# An antibody Fv against an ArsR-family regulator

The target was an ArsR-family DNA-binding transcriptional regulator from Pseudomonadota.

Target sequence: MVKHDDVQLDLVFAALADGTRRRVLTQLEQGSYSVSELAQQHAMSLPGFMKHLAVLEAAGLIARSKQGRIVRCTLEAEPMQEAAQWIAHYERYWNAQLDALGRYLYHEEQTCTQANTPEKSASSAITPSVPTKSGARGPSRKR

Starting Fv, with heavy (HC) and light (LC) chains each numbered sequentially: VH: EVQLVESGGGLVQPGGSLRLSCAASGFGEVIYNLHWVRQAPGKGLEWVAATYSLVNIETYADSVKGRFTISADTSKNTAYLQMNSLRAEDTAVYYCARFVYSSRSSDRYWGQGTLVTVSS VL: DIQMTQSPSSLSASVGDRVTITCRASQSIGRYLAWYQQKPGKAPKLLIYSASNLQSGVPSRFSGSRSGTDFTLTISSLQPEDFATYYCQQQSSSYTFGQGTKVEIK

In silico complex, binder last:
Amino acid sequence: MVKHDDVQLDLVFAALADGTRRRVLTQLEQGSYSVSELAQQHAMSLPGFMKHLAVLEAAGLIARSKQGRIVRCTLEAEPMQEAAQWIAHYERYWNAQLDALGRYLYHEEQTCTQANTPEKSASSAITPSVPTKSGARGPSRKR
Amino acid sequence: EVQLVESGGGLVQPGGSLRLSCAASGFGEVIYNLHWVRQAPGKGLEWVAATYSLVNIETYADSVKGRFTISADTSKNTAYLQMNSLRAEDTAVYYCARFVYSSRSSDRYWGQGTLVTVSS
Amino acid sequence: DIQMTQSPSSLSASVGDRVTITCRASQSIGRYLAWYQQKPGKAPKLLIYSASNLQSGVPSRFSGSRSGTDFTLTISSLQPEDFATYYCQQQSSSYTFGQGTKVEIK
Repeated sequence: MVKHDDVQLDLVFAALADGTRRRVLTQLEQGSYSVSELAQQHAMSLPGFMKHLAVLEAAGLIARSKQGRIVRCTLEAEPMQEAAQWIAHYERYWNAQLDALGRYLYHEEQTCTQANTPEKSASSAITPSVPTKSGARGPSRKR
Repeated sequence: EVQLVESGGGLVQPGGSLRLSCAASGFGEVIYNLHWVRQAPGKGLEWVAATYSLVNIETYADSVKGRFTISADTSKNTAYLQMNSLRAEDTAVYYCARFVYSSRSSDRYWGQGTLVTVSS
Repeated sequence: DIQMTQSPSSLSASVGDRVTITCRASQSIGRYLAWYQQKPGKAPKLLIYSASNLQSGVPSRFSGSRSGTDFTLTISSLQPEDFATYYCQQQSSSYTFGQGTKVEIK
């Protein structure tokens, strides 16, 4: 069970819930950059950009260091590991729901097959195209 | 230079209220994330509350939930701790602090503290 | 709240001794742990962050380590200026401190 009262985790998800901040993190994968270098790639005021950096820093996703009058930013990816673990927990939940959906669809097909006993139109393919399968249909054989 | 300065401490009766202030200066930027930590006389450190104002997250220690409210006025670069329904066990020096999680952070600052005494 | 159980509550040691202080978290906190030094009448000073990273300006005789939910601060050779109280703090949720360890020099 993933714990839901983790303030650090809340800060990480809040930081990631913005396209500009995600793009900044992607830029920092390539190395350290000055604040000026990062800001040049975004169409916004410097004060507005600095607020994005403050949110990232609060989540521990970047570190800033000052060398003279230049502030350089670097990526701190460790807190994302906690968020990724939380998401992976729900991937297992999602997989269980897909299995349940698969059983539901199988049962519905069994019911539909039974309802199409003789002299009924069996071609009302309610096909879900699920998979693409391809669908091709010719075949809707499941296994 | 870089300073966090607490104010607003004093003597108050049980059940009373007090508001502490923490003014940040010298950082060269607006400070959006601040913490309160307290230390009762002769006792250890106890974290009290934090605000992350840009994302509207406030969090509190269980011992103060429902009684204390943390807030910030970023135009004054100041955080506040509103303390209501005060009890004798709230007697402590209250520190304002800046904590940032980071593998490279040197960005942990503490104020000098302000004394709150809750007694009859 | 996450509880941090710090031990010992106090210890006495001589200059040059190796000193070890431990904290145990009541649940997983990853690497989100800091160690502080506090001298009487002063605000705490950060020594170690992220479990094992030495803060700039802190002598290399200080080190931190983690094994699961167990965290250790080590002073490899105690100096006279290391007389102080030491605290761990988890920074994962609710930022709880340990109870503190007084280090007294014989």

Every structure and binding effect described here was predicted by computation, not measured.

## The target's N-terminus

The first variant combined HC p.Val30Pro with LC p.Ser93Asn. HC Val30 had no steady partner, while LC Ser93 hydrogen-bonded to the backbone of target Asp5 (residues without HC or LC are the target's). Predicted affinity rose, and this variant became the template for subsequent swaps. LC Asn93 kept the bond and also lay against Asp5 and Gln8, while HC Arg104 and LC Asp1 gained backbone hydrogen bonds to Glu76 and Asp5, respectively. The larger amide may have fitted better, though HC Pro30, still without a partner, could have stiffened its loop.

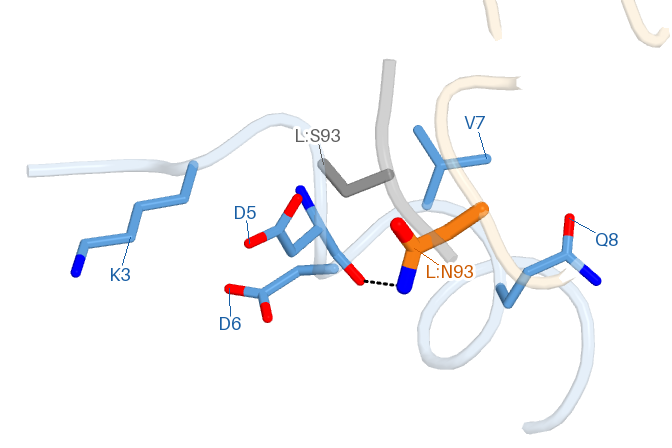
LC p.Ser93Asn, with the old side chain gray, the new one orange, and target residues including Asp5 and Gln8 blue. Here and below, any dashes link polar atoms that lie close in one sampled model; the description keeps to bonds found in a majority of the models.

## The helical face and the HC loops

HC p.Leu54Phe, HC p.Thr59Val and HC p.Tyr101Ala came next. The leucine had touched Lys51 and Val55, the threonine Val7, and the tyrosine Gln8, Ala59, Gly60 and Pro79. The combination was expected to hurt. HC Phe54 added Ala54 and HC Val59 kept Val7, but HC Ala101 only grazed the target. Alanine may have been too small to cover Gly60, although its effect was not isolated.

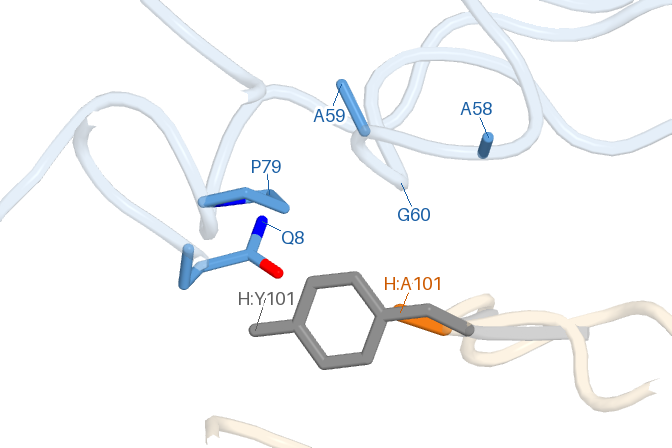
HC p.Tyr101Ala beside target Gln8, Ala59, Gly60 and Pro79.

The same leucine and tyrosine were replaced in HC p.Leu54Gln and HC p.Tyr101Ile, alongside HC p.Ser103Pro, whose serine had bonded to Glu76 through both backbone and side chain. Predicted affinity fell sharply. HC Gln54 bonded to the Ala54 backbone and HC Ile101 covered Gly60, but HC Pro103 merely rested against Glu76, and its neighbors also lost bonds there. Proline lacks both a hydroxyl and a backbone NH, which probably undid this network.

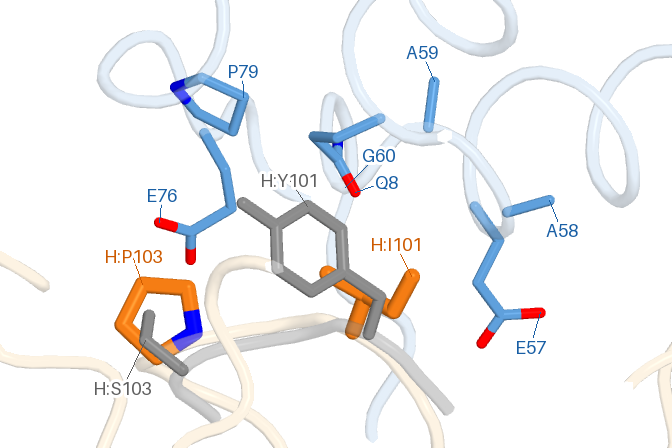
HC p.Tyr101Ile and HC p.Ser103Pro with target Gly60 and Glu76.

Another variant paired HC p.Val55Thr, at a contact with Ala14 and Val55, with HC p.Ser103Thr, at the serine holding Glu76. It was predicted to be deleterious. Both threonines preserved their predecessors' contacts, leaving no clear local explanation, though some LC contacts with Asp5 disappeared. Placing a hydroxyl against nonpolar Ala14 and Val55 may have carried a desolvation cost.

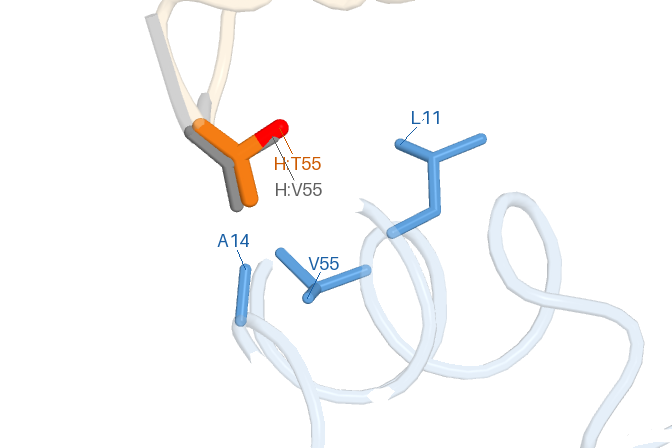
HC p.Val55Thr among target Leu11, Ala14 and Val55.

## The strands and the Glu76 loop

HC p.Glu29Trp was tested with LC p.Gln27Tyr. The glutamate had formed a salt bridge with Arg64 while lying near like-charged Glu57; the glutamine had no lasting contact. The pair was expected to hurt considerably. HC Trp29 leaned on Arg64, and LC Tyr27 touched Met1 and bonded to its backbone. These additions apparently could not replace the lost charge pair.

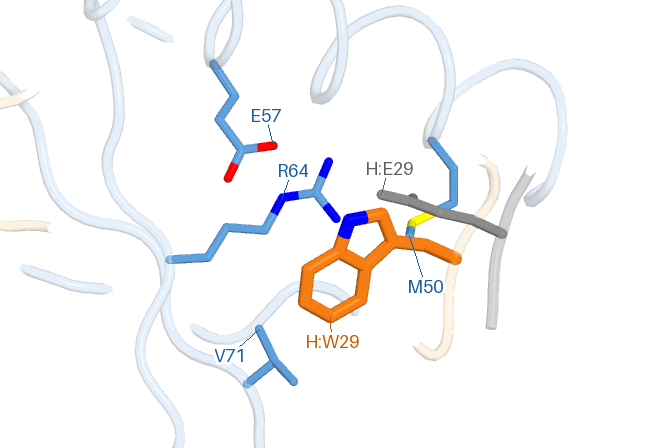
HC p.Glu29Trp near target Glu57 and Arg64.

The next swaps were HC p.Arg104Asn, LC p.Ser92Ala and LC p.Asn93Asp. HC Arg104 had lain against Ala63, bonded to Thr74, and held Glu76 by a salt bridge and a backbone hydrogen bond. LC Ser92 had brushed Gln8, and LC Asn93 had engaged Asp5 and Gln8. Predicted affinity fell steeply. HC Asn104 bonded only to Glu76, LC Ala92 remained peripheral, and LC Asp93 bonded to the Val7 backbone. Lost reach in the HC loop and added negative charge near the target's N-terminal aspartates were both plausible causes.

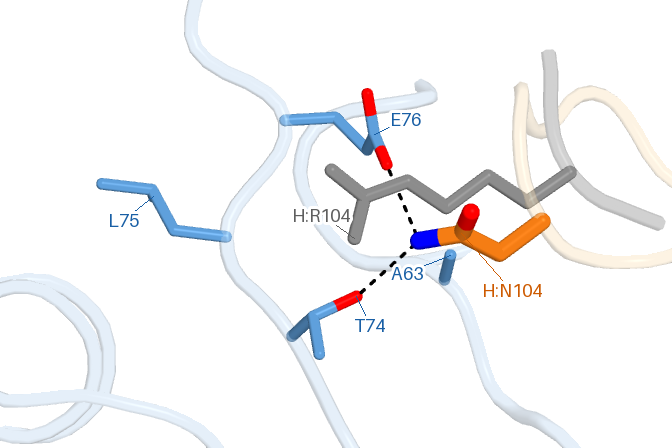
HC p.Arg104Asn with target Ala63, Thr74 and Glu76.

HC p.Arg104Tyr removed that same arginine, while LC p.Tyr32Asn removed a ring lying against Glu78. This variant was predicted to be deleterious. HC Tyr104 lay along Ala63, Arg64 and Ser65 without holding Glu76, and LC Asn32 found no regular partner. Extra contact with the strand seemingly did not compensate for releasing the glutamates.

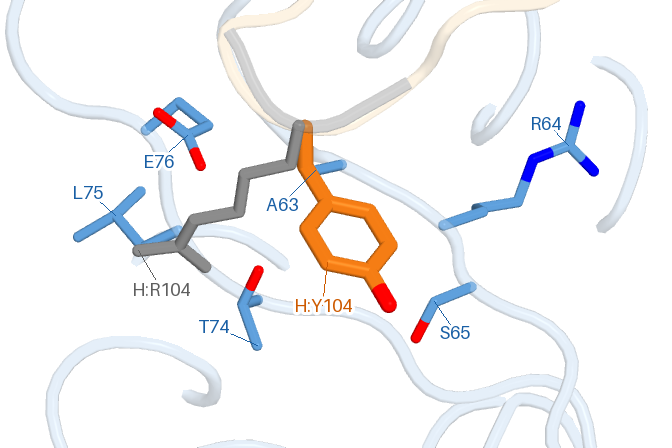
HC p.Arg104Tyr with target Ala63, Arg64, Ser65 and Glu76.

HC p.Asn33Gly, HC p.Ser102Pro and HC p.Arg104Lys were introduced together. The asparagine had skimmed Ala54 and Ala58, and both the serine and the arginine had bonded to Glu76. A large fall in predicted affinity followed. The Fv shifted, leaving HC Gly33 without a partner, HC Pro102 against Gly60 and HC Lys104 against Ala63 alone. HC Ser103 also lost a bond to Glu76, again suggesting that proline disturbed this loop, though the other swaps may have contributed.

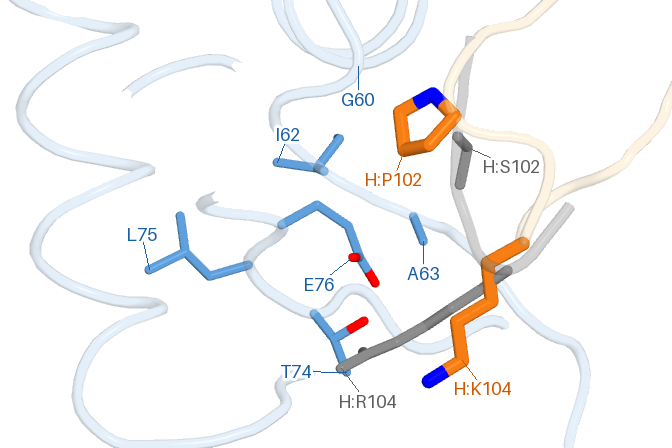
HC p.Arg104Lys and HC p.Ser102Pro near target Gly60, Ala63 and Glu76.

HC p.Arg104Lys recurred with HC p.Asn33Ser and HC p.Tyr101Thr, replacing the same arginine and asparagine plus the tyrosine that spanned Gln8, Gly60 and Pro79. The set was predicted to be neutral, and the template stayed unchanged. HC Ser33 had no stable contact, HC Thr101 only brushed Gly60, and HC Lys104 rested on Glu76. These sparser contacts did not explain the tolerance, but neither large side chain appeared indispensable.

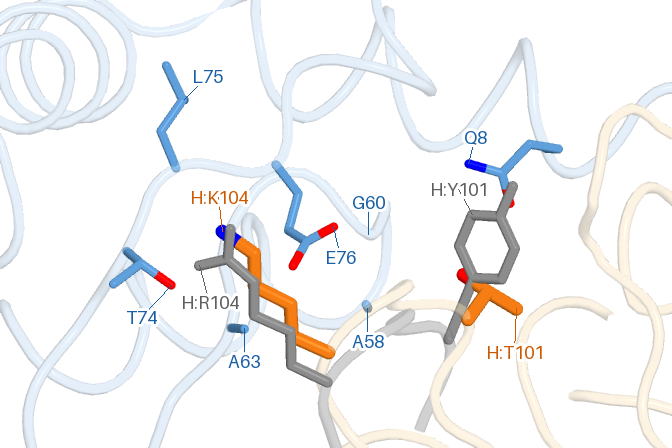
HC p.Arg104Lys and HC p.Tyr101Thr with target Gln8, Gly60 and Glu76.

HC p.Glu29Gln and HC p.Arg104Ala neutralized the salt-bridge partners of Arg64 and Glu76, respectively. Predicted affinity fell. HC Gln29 made only glancing contact with Met50, as did HC Ala104 with Ala63 and Glu76, and HC Ser102 released Glu76. Poorer charge complementarity at either site could have been responsible.

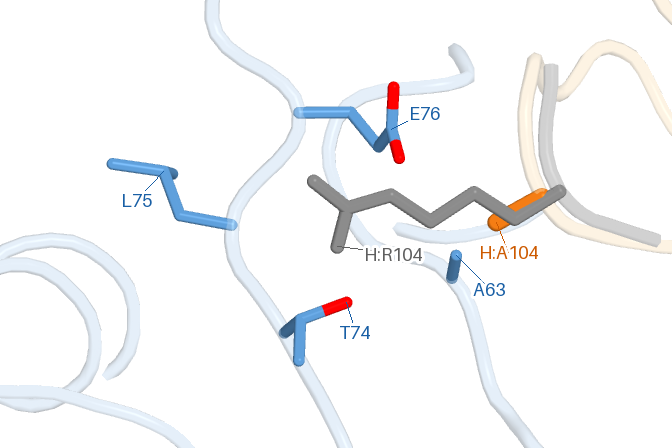
HC p.Arg104Ala beside target Ala63, Thr74 and Glu76.

HC p.Tyr101Thr and HC p.Arg104Lys, at the contacts around Gly60 and Glu76, were then joined by LC p.Gly30Ser, whose glycine had scarcely reached Glu78. The combination was predicted to be beneficial and became the new template. LC Ser30 hydrogen-bonded to Glu78, and HC Thr101 sat against Gly60. HC Lys104 lay across Ala63 and Glu76, bonding to the Leu75 backbone and, through its own backbone, to Glu76. HC Arg98 gained a salt bridge with Glu57, and LC Asn93 now bonded to the Gln8 backbone. Comparison with the neutral variant pointed to the new serine's hydrogen bond, although retaining HC Asn33 may also have mattered.

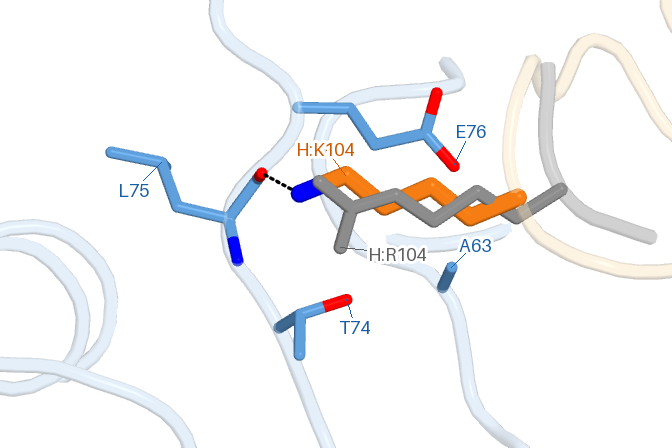
HC p.Arg104Lys with target Ala63, Leu75 and Glu76.

## Leu11, Ala58 and their surroundings

On this template, HC p.Ile57Leu accompanied LC p.Asn93Asp. The isoleucine had touched Asp10 and Leu11, and the asparagine had held Gln8. The swaps were expected to hurt substantially. HC Leu57 kept only Leu11, HC Tyr52 lost Ala58, and LC Asp93 left Gln8 and sat near Asp6. Repulsion between the carboxylates was a likely factor, perhaps compounded by leucine's different branching.

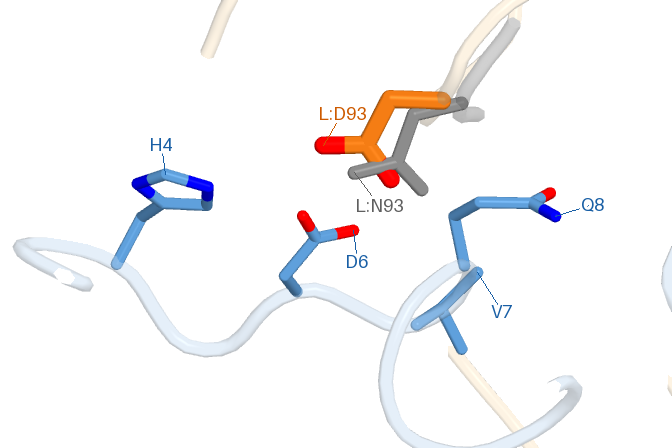
LC p.Asn93Asp near target Asp6 and Gln8.

The following variant carried HC p.Tyr32Asn, HC p.Ser102Arg and LC p.Ser52Thr. HC Tyr32 had covered Lys51 and Ala54, HC Ser102 had bonded to Glu76, and LC Ser52 had no consistent contact. Predicted affinity declined. In an altered pose, HC Arg102 touched Gln8 and paired with Glu82, HC Asn32 only skimmed the helix, and LC Thr52 remained unengaged. HC Ser103 lost its bonds to Glu76, so the new salt bridge probably came at the expense of established contacts.

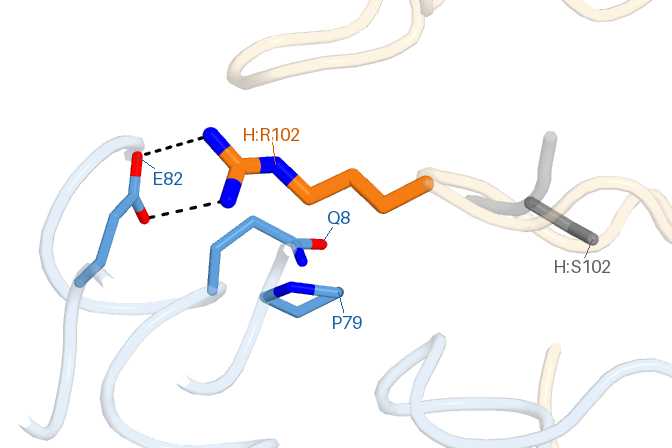
HC p.Ser102Arg with target Gln8, Pro79 and Glu82, the old binder superimposed on the new pose.

HC p.Tyr52Ser and LC p.Tyr32Ala each removed an aromatic ring. The former had rested on Leu11 and Ala58, whereas the latter had lightly touched Glu76, Glu78 and Pro79. The pair was predicted to be strongly deleterious. The Fv could not be placed reliably, so no new contacts could be assigned. Losing the more closely packed HC ring seemed the likelier cause.

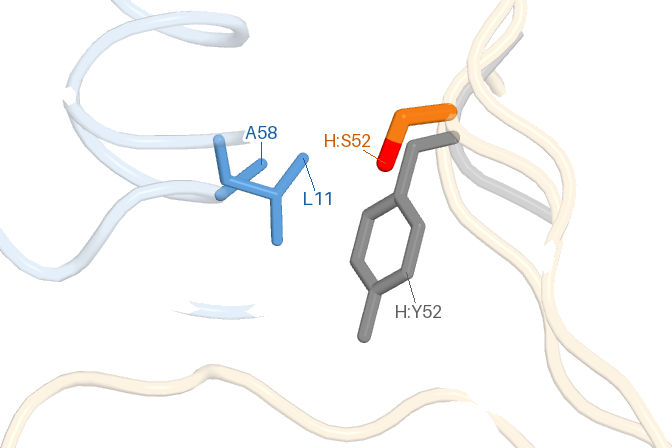
HC p.Tyr52Ser with target Leu11 and Ala58.

HC p.Asn56Trp changed a residue without a steady partner, and HC p.Ile57Asn changed its neighbor on Asp10 and Leu11. Predicted affinity fell markedly. The binder moved, with HC Trp56 grazing Lys142 and Arg143, HC Asn57 grazing Val7 and Asp10, and HC Lys104 losing Ala63 and Leu75. A polar amide was probably poor cover for Leu11, though the bulky tryptophan could also have displaced the loop.

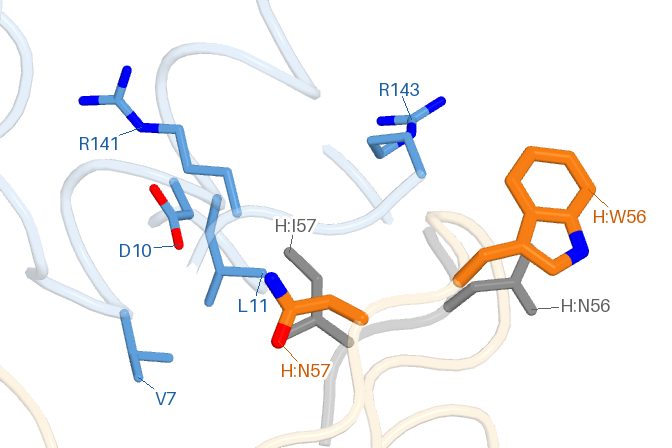
HC p.Ile57Asn and HC p.Asn56Trp with target Asp10, Leu11 and Arg143.

HC p.Glu29Tyr and HC p.Tyr52Phe altered the partner of Arg64 and the ring on Leu11 and Ala58. Together they were expected to hurt greatly. HC Phe52 preserved the ring's contacts, but HC Tyr29 hardly reached Glu57 and Arg64. The missing salt bridge offered the simplest explanation, without excluding a role for the lost hydroxyl.

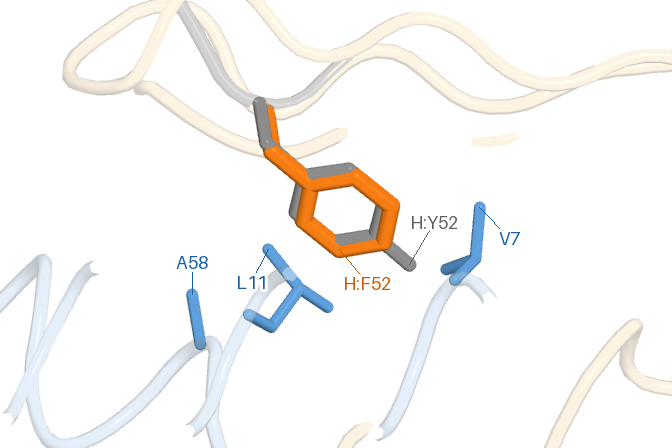
HC p.Tyr52Phe beside target Val7, Leu11 and Ala58.

HC p.Tyr52Phe was also combined with HC p.Glu29Asp and HC p.Ser102Thr, at the residues holding Arg64 and Glu76. Although conservative, these swaps were predicted to be highly deleterious. The Fv settled differently: HC Asp29 had no steady contact, HC Phe52 kept only Leu11, and HC Thr102 met Gly60 instead of Glu76. Aspartate may have been too short to reach Arg64, but the shift prevented assigning the loss to one swap.

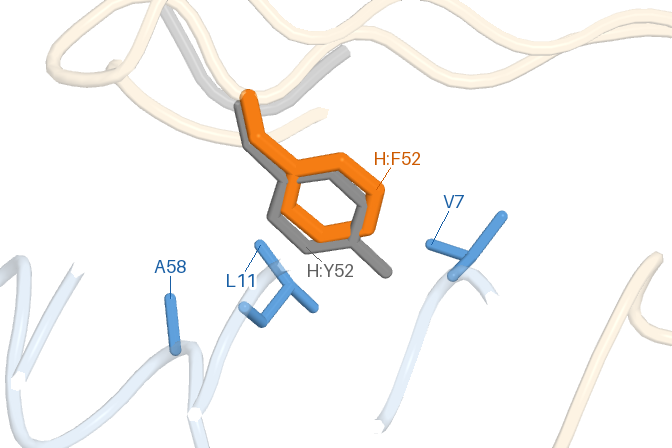
HC p.Tyr52Phe in this variant, with target Val7, Leu11 and Ala58.

## The whole interface

The best design carried HC p.Val30Pro, HC p.Tyr101Thr, HC p.Arg104Lys, LC p.Gly30Ser and LC p.Ser93Asn. Its predicted affinity was far above that of the starting Fv, and its interface was modeled with confidence.

Final sequence: VH: EVQLVESGGGLVQPGGSLRLSCAASGFGEPIYNLHWVRQAPGKGLEWVAATYSLVNIETYADSVKGRFTISADTSKNTAYLQMNSLRAEDTAVYYCARFVTSSKSSDRYWGQGTLVTVSS VL: DIQMTQSPSSLSASVGDRVTITCRASQSISRYLAWYQQKPGKAPKLLIYSASNLQSGVPSRFSGSRSGTDFTLTISSLQPEDFATYYCQQQSNSYTFGQGTKVEIK

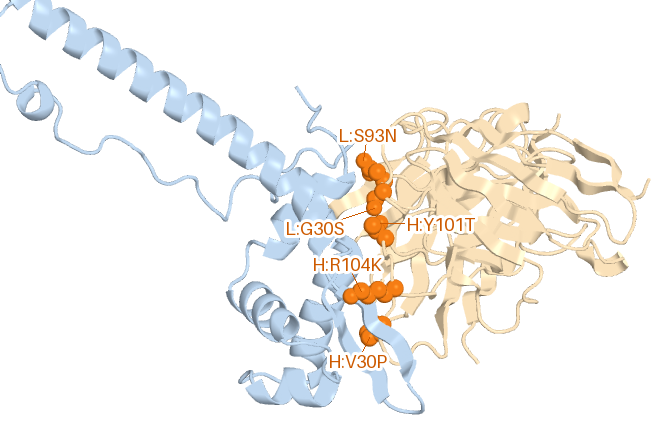
The final complex, with the target pale blue, the binder pale orange, and side chains differing from the start as orange spheres.

The predictions favored nonpolar cover for the target's helices: aromatic HC Tyr32 on Lys51 and Ala54, HC Tyr52 on Leu11 and Ala58, and aliphatic HC Leu54, HC Val55 and HC Ile57 alongside. Around Glu76 and Glu78 they favored small hydrogen-bond donors, namely HC Ser102, HC Ser103 and LC Ser30, with a long, basic side chain at HC position 104. Threonine sufficed at HC position 101. Arg64 was best matched by the charge and reach of HC Glu29, and the N-terminal segment by the neutral amide of LC Asn93.

The predictions disfavored proline at HC positions 102 and 103, aspartate at LC position 93, replacement of HC Glu29 or HC Tyr52, and polar substitutes for the side chains covering the helices. Because every variant combined swaps, these preferences for individual positions remained inferences.